The target is a helix-turn-helix domain-containing protein from Halanaerobium: MGLIEKIADDLDKLNKKIDKLAVEKSVAAAESKFKDKEGLKDFEAAEYLGVSKSSILRHKEQLPHAYLGNRLIFPKSALRKWLTEKSIENVDQKVIEKDGYKIRKLD

The starting antibody Fv, with each chain numbered sequentially: VH: QVQLVQSGAEVKKPGSSVKVSCEASGVTFSDSAFSWVRQAPGQGLEWMGGIILISGTTNYAQKFQGRVTITADGLTSTVYMELSRLRSEDTAVYFCARMITLGGPFPLGMLIWGQGTMVTVSA VL: DIQMTQSPSSLSASVGDRVTITCRASQSISKQLNWYQQKPGKAPSLLIFSVLFMISGVPSRFSGSGSGTDFTLTISSLQPEDFATYYCQQSWDYPWTFGQGTKVEIK

Co-folded model of the target and the binder:
Amino acid sequence: MGLIEKIADDLDKLNKKIDKLAVEKSVAAAESKFKDKEGLKDFEAAEYLGVSKSSILRHKEQLPHAYLGNRLIFPKSALRKWLTEKSIENVDQKVIEKDGYKIRKLD
Amino acid sequence: QVQLVQSGAEVKKPGSSVKVSCEASGVTFSDSAFSWVRQAPGQGLEWMGGIILISGTTNYAQKFQGRVTITADGLTSTVYMELSRLRSEDTAVYFCARMITLGGPFPLGMLIWGQGTMVTVSA
Amino acid sequence: DIQMTQSPSSLSASVGDRVTITCRASQSISKQLNWYQQKPGKAPSLLIFSVLFMISGVPSRFSGSGSGTDFTLTISSLQPEDFATYYCQQSWDYPWTFGQGTKVEIK
Repeated sequence: MGLIEKIADDLDKLNKKIDKLAVEKSVAAAESKFKDKEGLKDFEAAEYLGVSKSSILRHKEQLPHAYLGNRLIFPKSALRKWLTEKSIENVDQKVIEKDGYKIRKLD
Repeated sequence: QVQLVQSGAEVKKPGSSVKVSCEASGVTFSDSAFSWVRQAPGQGLEWMGGIILISGTTNYAQKFQGRVTITADGLTSTVYMELSRLRSEDTAVYFCARMITLGGPFPLGMLIWGQGTMVTVSA
Repeated sequence: DIQMTQSPSSLSASVGDRVTITCRASQSISKQLNWYQQKPGKAPSLLIFSVLFMISGVPSRFSGSGSGTDFTLTISSLQPEDFATYYCQQSWDYPWTFGQGTKVEIK
């Protein structure tokens, strides 16, 4: 647990309907904890993504990040946008059922 | 069958408040996220704000910040939008909409809409 | 806030015509662009979300394209029931914002 491999694995699972209740509840709990905070420190980003702090630091070049002086900051909105883009890119299913609707992926 | 049913039309005086309800059925309410969108007569759509129930997160358009409050009641599966210090420019149809997620916890769009609630603000 | 600009504001076309509506974002929104149809006196209906996903029941004559800042909705062969106002809406960043709308009238 707590690995950048898990971040990549979690993102791959997003395109496989990883809207699984457990993953959604884990991300939702982290989102609630940081609801009023935009600039996340490394350990906060780790909690937000469900990985270890060392994994965040080892793989930071693959994640949205910025420096304020020497302080490493992970903008929460950038992490959200990054996750959302990956989830959309990784949808494999041609047809998805949601809320009684069928949704067709184009292309 | 997923359905959003809104409270009835309201006529309000300037300076007062209005609270519109939106009752959801046919869905797991706690997994839902909702937006409120308004439309003044003859005008376009204007996003007011939203709530993601799993996290309790609310977001409001800057124009309404400080005047709008979006809340939810899980016991009745109802979302509310309250707009305070009403002015004549707040005359509009107010829609609730259930947002869609796909592969993640973050909303992508507004799939299911309530029928709309007309709020008229006049002296 | 991200400004969404639709063009044209209105158009008149004949049944069978190809209709194109454009939407431009004031900054890159990746593919986080949605299209809605609204008929007089009704709530909006979602047609396409995130450029890539079409709601089942939406006729195949509707299609969307674009990424970044420039997006289009195309109706390949306009039908009488397509008389409506169409809105683009970005879901990239809060607050979500709509274009001003495009009214399509049938000649």

All structures and binding outcomes here are computed predictions, not measurements.

The first variant is heavy-chain S55Y, in CDR-H2, where the serine rests against the target's E31 and S32. The predicted call on S55Y is better than the start, and it becomes the running best. The tyrosine keeps target E31 and reaches A28, which heavy-chain I54 gives up. A broad ring probably covers this helix face more fully than serine can.

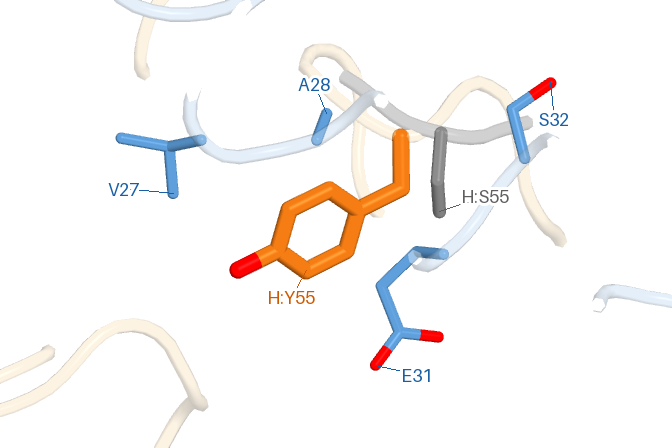
Heavy-chain S55Y beside target V27, A28, E31 and S32, with the old side chain gray, the new one orange and target residues blue. Only one of the repeated predictions is pictured each time, with dashes for its possible hydrogen bonds; some don't hold up in repeat predictions, and the text doesn't count them.

Next, heavy-chain F106L is paired with light-chain S30Q. The CDR-H3 phenylalanine lies against target R80, and the CDR-L1 serine hydrogen-bonds to target E85. The complex with this variant is predicted to hold far less tightly than the running best. The leucine touches target R80, K81 and T84, while the glutamine still meets E85 but makes no hydrogen bond. Losing either the ring or that bond could be responsible.

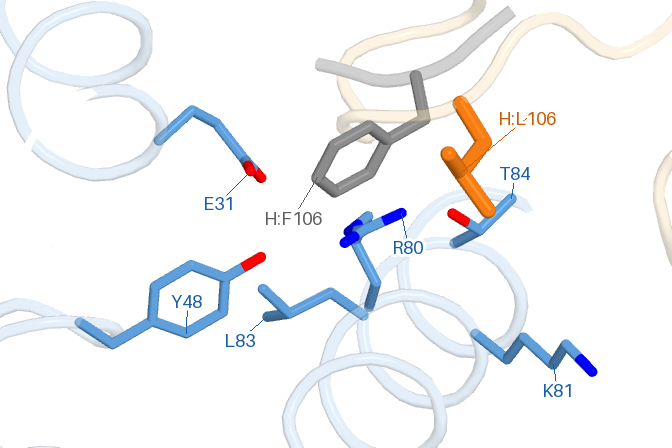
Heavy-chain F106L with target Y48, R80, K81, L83 and T84.

Light-chain F53Y adds a hydroxyl to a CDR-L2 ring nestled among target I88, V91, I103 and K105. Compared with the running best, it produces looser predicted binding. The tyrosine hydrogen-bonds to the backbone of target I88 and trades its side-chain contact there for I96. In this greasy site, the new bond may not repay the cost of stripping water from the hydroxyl.

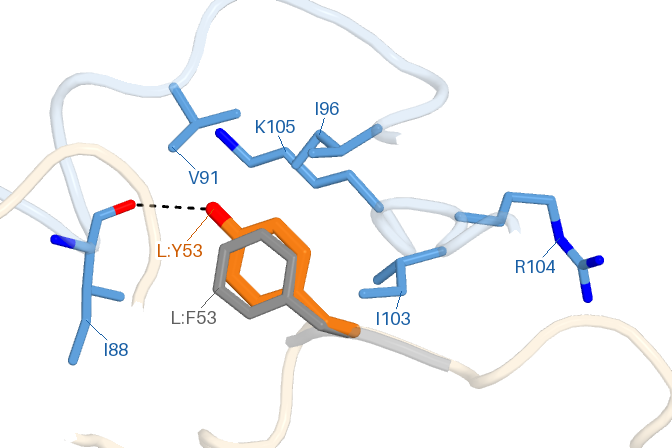
Light-chain F53Y among target I88, V91, I96, I103 and K105.

Heavy-chain G103F replaces a CDR-H3 glycine whose backbone hydrogen-bonds to target S87. The thing to know about G103F is that it weakens the modelled interaction. The ring reaches target V91, but the S87 bond goes, as do the hydrogen bond and salt bridge from light-chain W92 and D93 to target R80. Accommodating the ring may disturb the fit further along the helix.

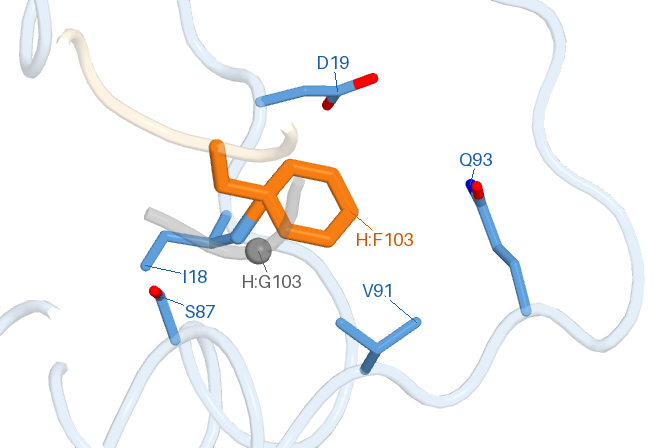
Heavy-chain G103F near target S87, V91 and Q93.

Heavy-chain L102V/G103L changes that same glycine along with its neighbor, a leucine that contacts target I96. The computed call is better, and both substitutions are carried forward. Heavy-chain V102 now leans on target K98 and L103 on V91, although the glycine's bond to S87 and heavy-chain T101's bonds to K98 disappear. Perhaps a flexible leucine beside a smaller neighbor fits where phenylalanine did not, but neither substitution can be credited alone.

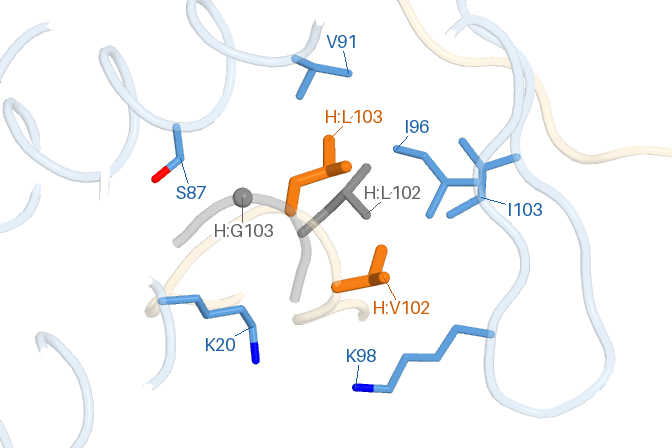
Heavy-chain L102V/G103L with target S87, V91, I96 and K98.

Light-chain F53Y is tried on this new background, where the phenylalanine still touches target I88, V91, I103 and K105. The resulting complex is expected to be less tight than the running best. The hydroxyl again finds the target's I88 backbone, but side-chain contact with I88 is lost and heavy-chain L103 leaves target V91. The polar bond seems to come at the expense of nonpolar packing.

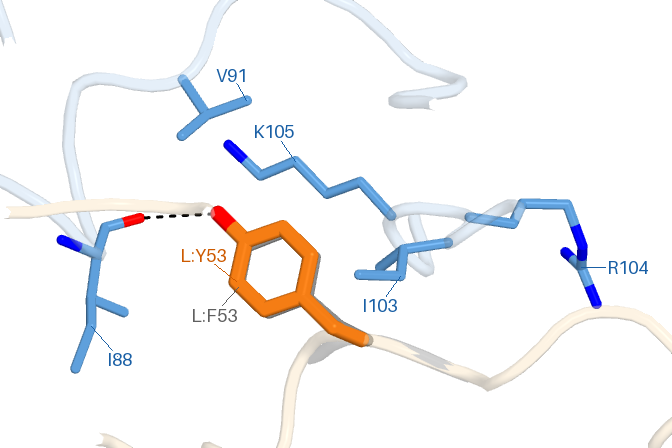
Light-chain F53Y with target I88, V91, I103 and K105.

Heavy-chain I54V/Y55E alters two CDR-H2 residues: the isoleucine now sits against target E24, and the tyrosine spans E24, V27 and A28. Relative to the running best, the pair gives looser predicted binding. The valine only grazes target A28. The glutamate forms a salt bridge with target R80, while light-chain D93 loses its own, and it also lies close to the like-charged target E31. Repulsion and reduced coverage of the helix are both plausible costs.

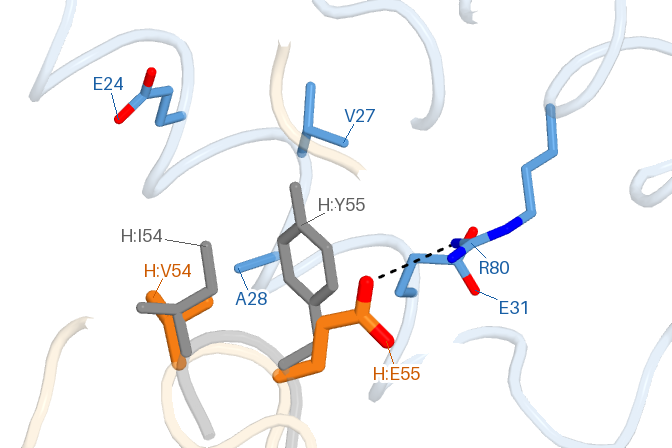
Heavy-chain I54V/Y55E with target E24, V27, A28, E31 and R80.

Heavy-chain Y55M/G104E replaces the same tyrosine and a CDR-H3 glycine that just brushes target K20, E24 and S87. This pair is predicted to weaken the interaction greatly. The methionine touches target A28 and E31 rather than E24 and V27, the glutamate presses against target E24, and heavy-chain V102 and L103 lose their hold on target K98 and V91. The missing ring, an acid beside an acid, or lost glycine flexibility could each contribute.

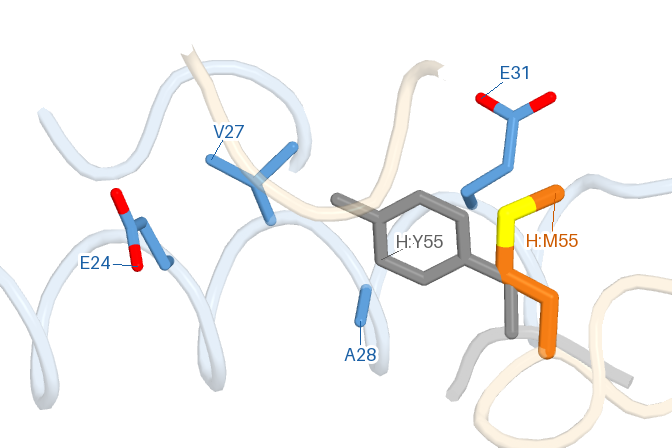
Heavy-chain Y55M with target E24, V27, A28 and E31.

Heavy-chain I54K puts a positive charge in place of the isoleucine lying against target E24. The predicted call is better, making this the running best. The lysine keeps that contact and adds a salt bridge to E24, which apparently outweighs having the target's K20 nearby.

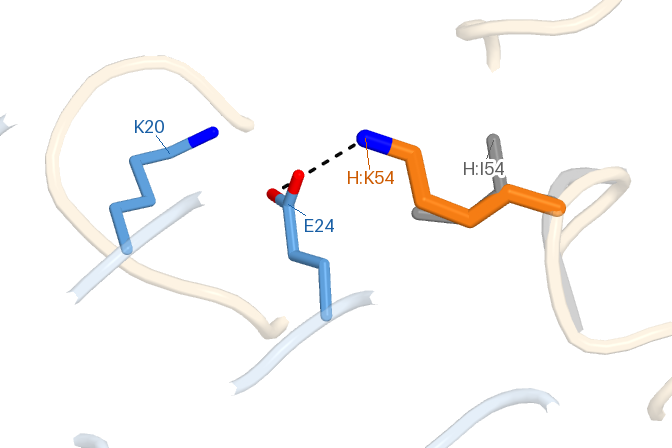
Heavy-chain I54K with target K20 and E24.

With the lysine in place, light-chain F53Y again modifies the ring surrounded by target I88, V91, I103 and K105. This complex is modelled as about as tight as the running best, and the phenylalanine stays. As before, the hydroxyl bonds to the target's I88 backbone and heavy-chain L103 leaves target V91. The contacts don't show why the exchange breaks even here.

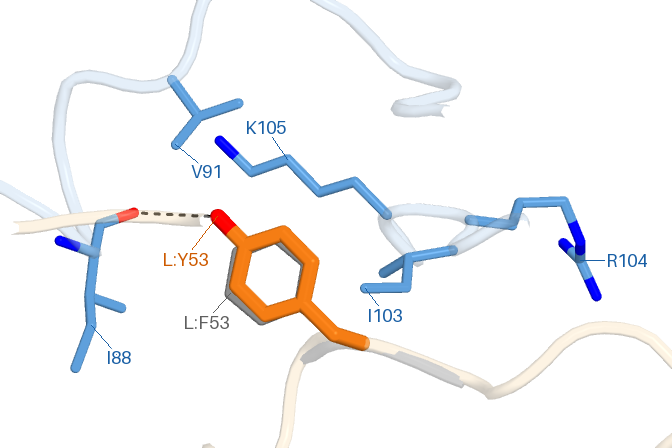
Light-chain F53Y beside target I88, V91, I103 and K105.

The following variant combines light-chain F53Y, at that same site, with heavy-chain L111G, which removes a CDR-H3 side chain resting on target Y101. Together they produce roughly equivalent predicted binding, and neither is kept. The tyrosine behaves as before. The glycine hardly reaches target Y101, but heavy-chain I100 and I112 take up contact with it, which may make the leucine dispensable.

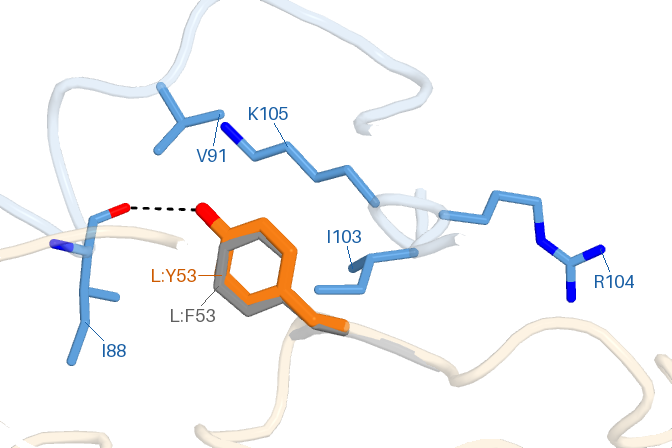
Light-chain F53Y amid target I88, V91, I103 and K105.

Heavy-chain K54I/V102L restores two starting residues, replacing the lysine paired with target E24 and the valine against target K98. Its predicted effect is to weaken the interaction. The isoleucine moves to target A28, the leucine returns to I96, and heavy-chain Y55 slips off target E24 and V27. Losing the salt bridge is a likely cause, given I54K's result alone, though the leucine's share is unknown.

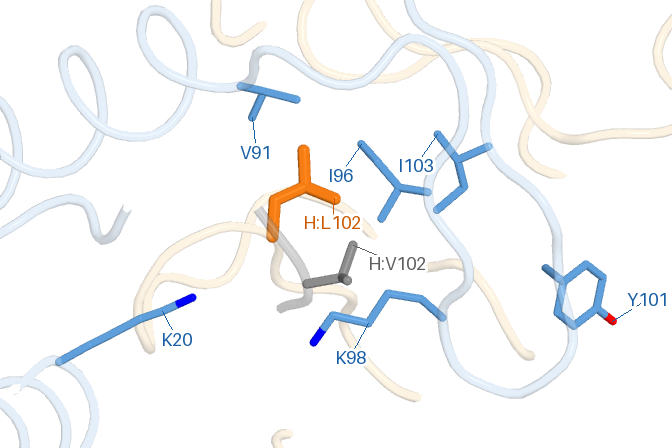
Heavy-chain V102L with target V91, I96, K98 and I103.

Heavy-chain T101G/F106D changes a threonine whose backbone bonds to target K20 and the phenylalanine now enclosed by target V27, Y48, R80 and L83. The computed call is far worse. The antibody shifts on the target, with the glycine's backbone bonding to target K98 and the aspartate forming a salt bridge with R80. An ion pair is probably a poor replacement for a ring in this largely nonpolar pocket, although the glycine may also loosen the loop.

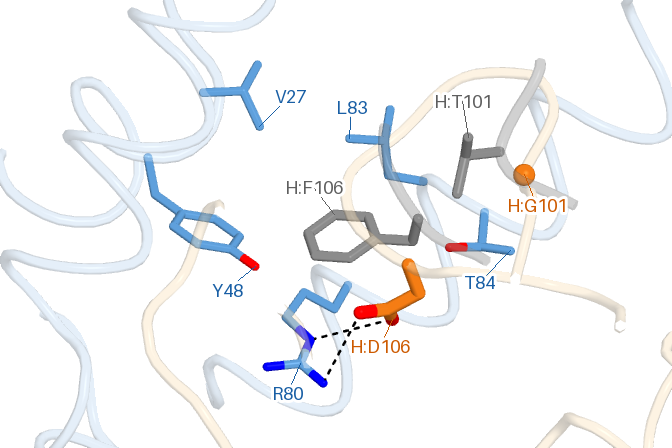
Heavy-chain T101G/F106D with target V27, Y48, R80, L83 and T84.

Heavy-chain L111T makes the side chain on target Y101 smaller and polar. The complex is predicted to hold about as tightly as the running best, so the leucine remains. The threonine keeps the contact and hydrogen-bonds to target Y101, as does heavy-chain R98. Together with the glycine result, this suggests a tolerant position.

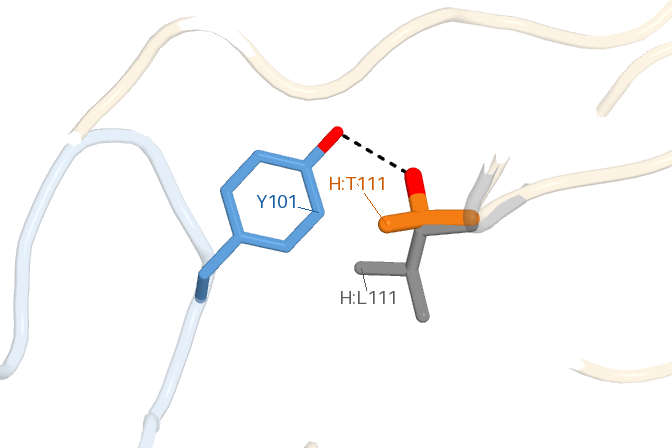
Heavy-chain L111T beside target Y101.

Heavy-chain Y55S returns to serine where the tyrosine now covers target E24, V27, A28 and E31. Compared with the running best, it gives much looser predicted binding. The serine only skims target A30, heavy-chain K54 loses its salt bridge to target E24, and heavy-chain T57 leaves target E31. The ring seems to seat the whole CDR-H2 loop, beyond making its own contacts.

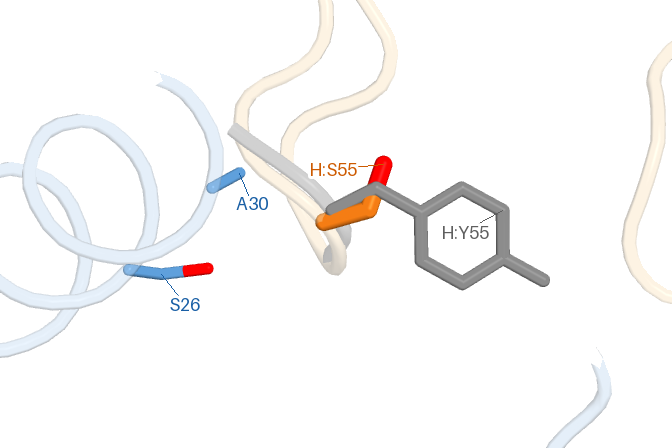
Heavy-chain Y55S near target S26 and A30, with the old binder laid onto the new pose.

Light-chain I55V trims a CDR-L2 residue that makes only glancing contact with target K102 and I103. It leaves the modelled interaction essentially alone and is not adopted. The valine is just as peripheral, so the missing carbon probably matters little, despite some reshuffling of contacts elsewhere.

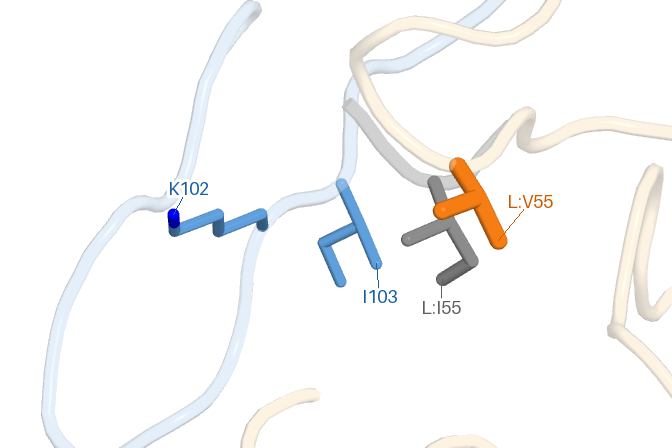
Light-chain I55V near target K102 and I103.

Heavy-chain Y55I and light-chain F53G together remove the ring spanning target E24, V27, A28 and E31 and the ring among target I88, V91, I103 and K105. The predicted call is far worse. The model cannot place the antibody with confidence, so no new contacts can be read. Two separate anchors have plausibly been lost at once, but their contributions cannot be separated.

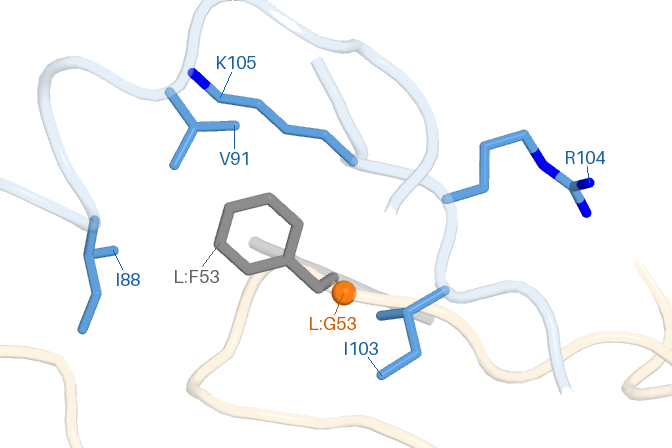
Light-chain F53G with target I88, V91, I103 and K105.

Heavy-chain P105L replaces a CDR-H3 proline tucked against target V23 and L83. This complex is expected to be far less tight than the running best. The leucine meets target E24 and V27 instead, heavy-chain Y55 loses target E24, and heavy-chain T101 loses its backbone bond to target K20. Proline's compact, rigid ring probably shapes the loop to fit between these helices.

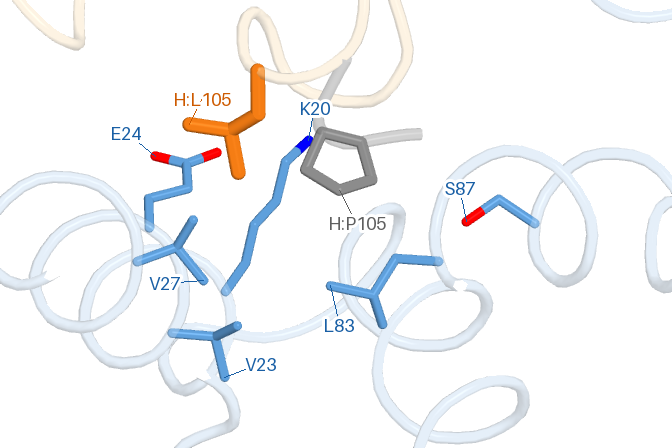
Heavy-chain P105L with target K20, V23, E24, V27 and L83.

The best design overall carries heavy-chain I54K/S55Y/L102V/G103L and an unchanged light chain. It has a confidently modelled interface and is predicted to bind far better than the start.

Its sequence is: VH: QVQLVQSGAEVKKPGSSVKVSCEASGVTFSDSAFSWVRQAPGQGLEWMGGIILKYGTTNYAQKFQGRVTITADGLTSTVYMELSRLRSEDTAVYFCARMITVLGPFPLGMLIWGQGTMVTVSA VL: DIQMTQSPSSLSASVGDRVTITCRASQSISKQLNWYQQKPGKAPSLLIFSVLFMISGVPSRFSGSGSGTDFTLTISSLQPEDFATYYCQQSWDYPWTFGQGTKVEIK

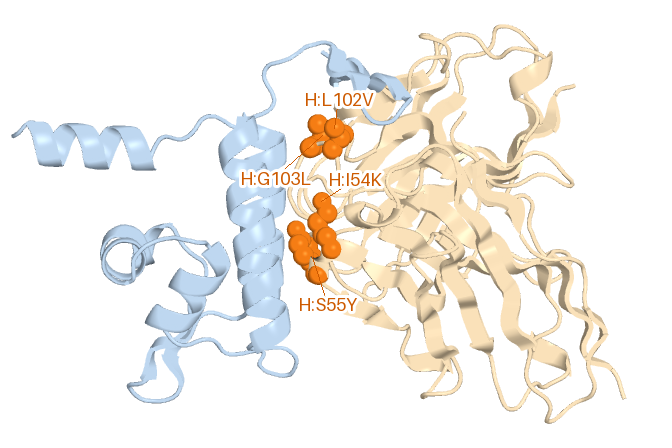
The whole final complex, with the target pale blue, the binder pale orange and side chains that differ from the start as orange spheres.

The predictions favor a binder that covers the target's E24–E31 helix face with a broad ring, here heavy-chain Y55, and offers target E24 a positive charge, here heavy-chain K54. These have the clearest support from single substitutions, along with the proline at heavy-chain 105 against target V23 and L83. They also favor aliphatic residues at heavy-chain 102 and 103, supported as the valine and leucine pair, against target K98 and V91. Phenylalanine looks preferable at heavy-chain 106, in the target's V27/Y48/R80/L83 pocket, though it was only replaced alongside other substitutions. It also suits light-chain 53, by target I88, V91 and I103, where tyrosine never improves the prediction.

The modelled interface further relies on light-chain L52, M54 and S56 pairing backbone to backbone with the target's K102–L106 strand, on light-chain D93 pairing with target R80 and K81, and on heavy-chain R98 pairing with target D99, though none of these was substituted. Heavy-chain 111 and light-chain 55 appear to tolerate smaller residues. The predictions argue against stripping out the aromatic rings or the proline, against phenylalanine at heavy-chain 103 beside the original leucine, and, more tentatively, against acids near target E24 and E31. A new hydrogen bond or salt bridge appears most useful when the packing around it survives.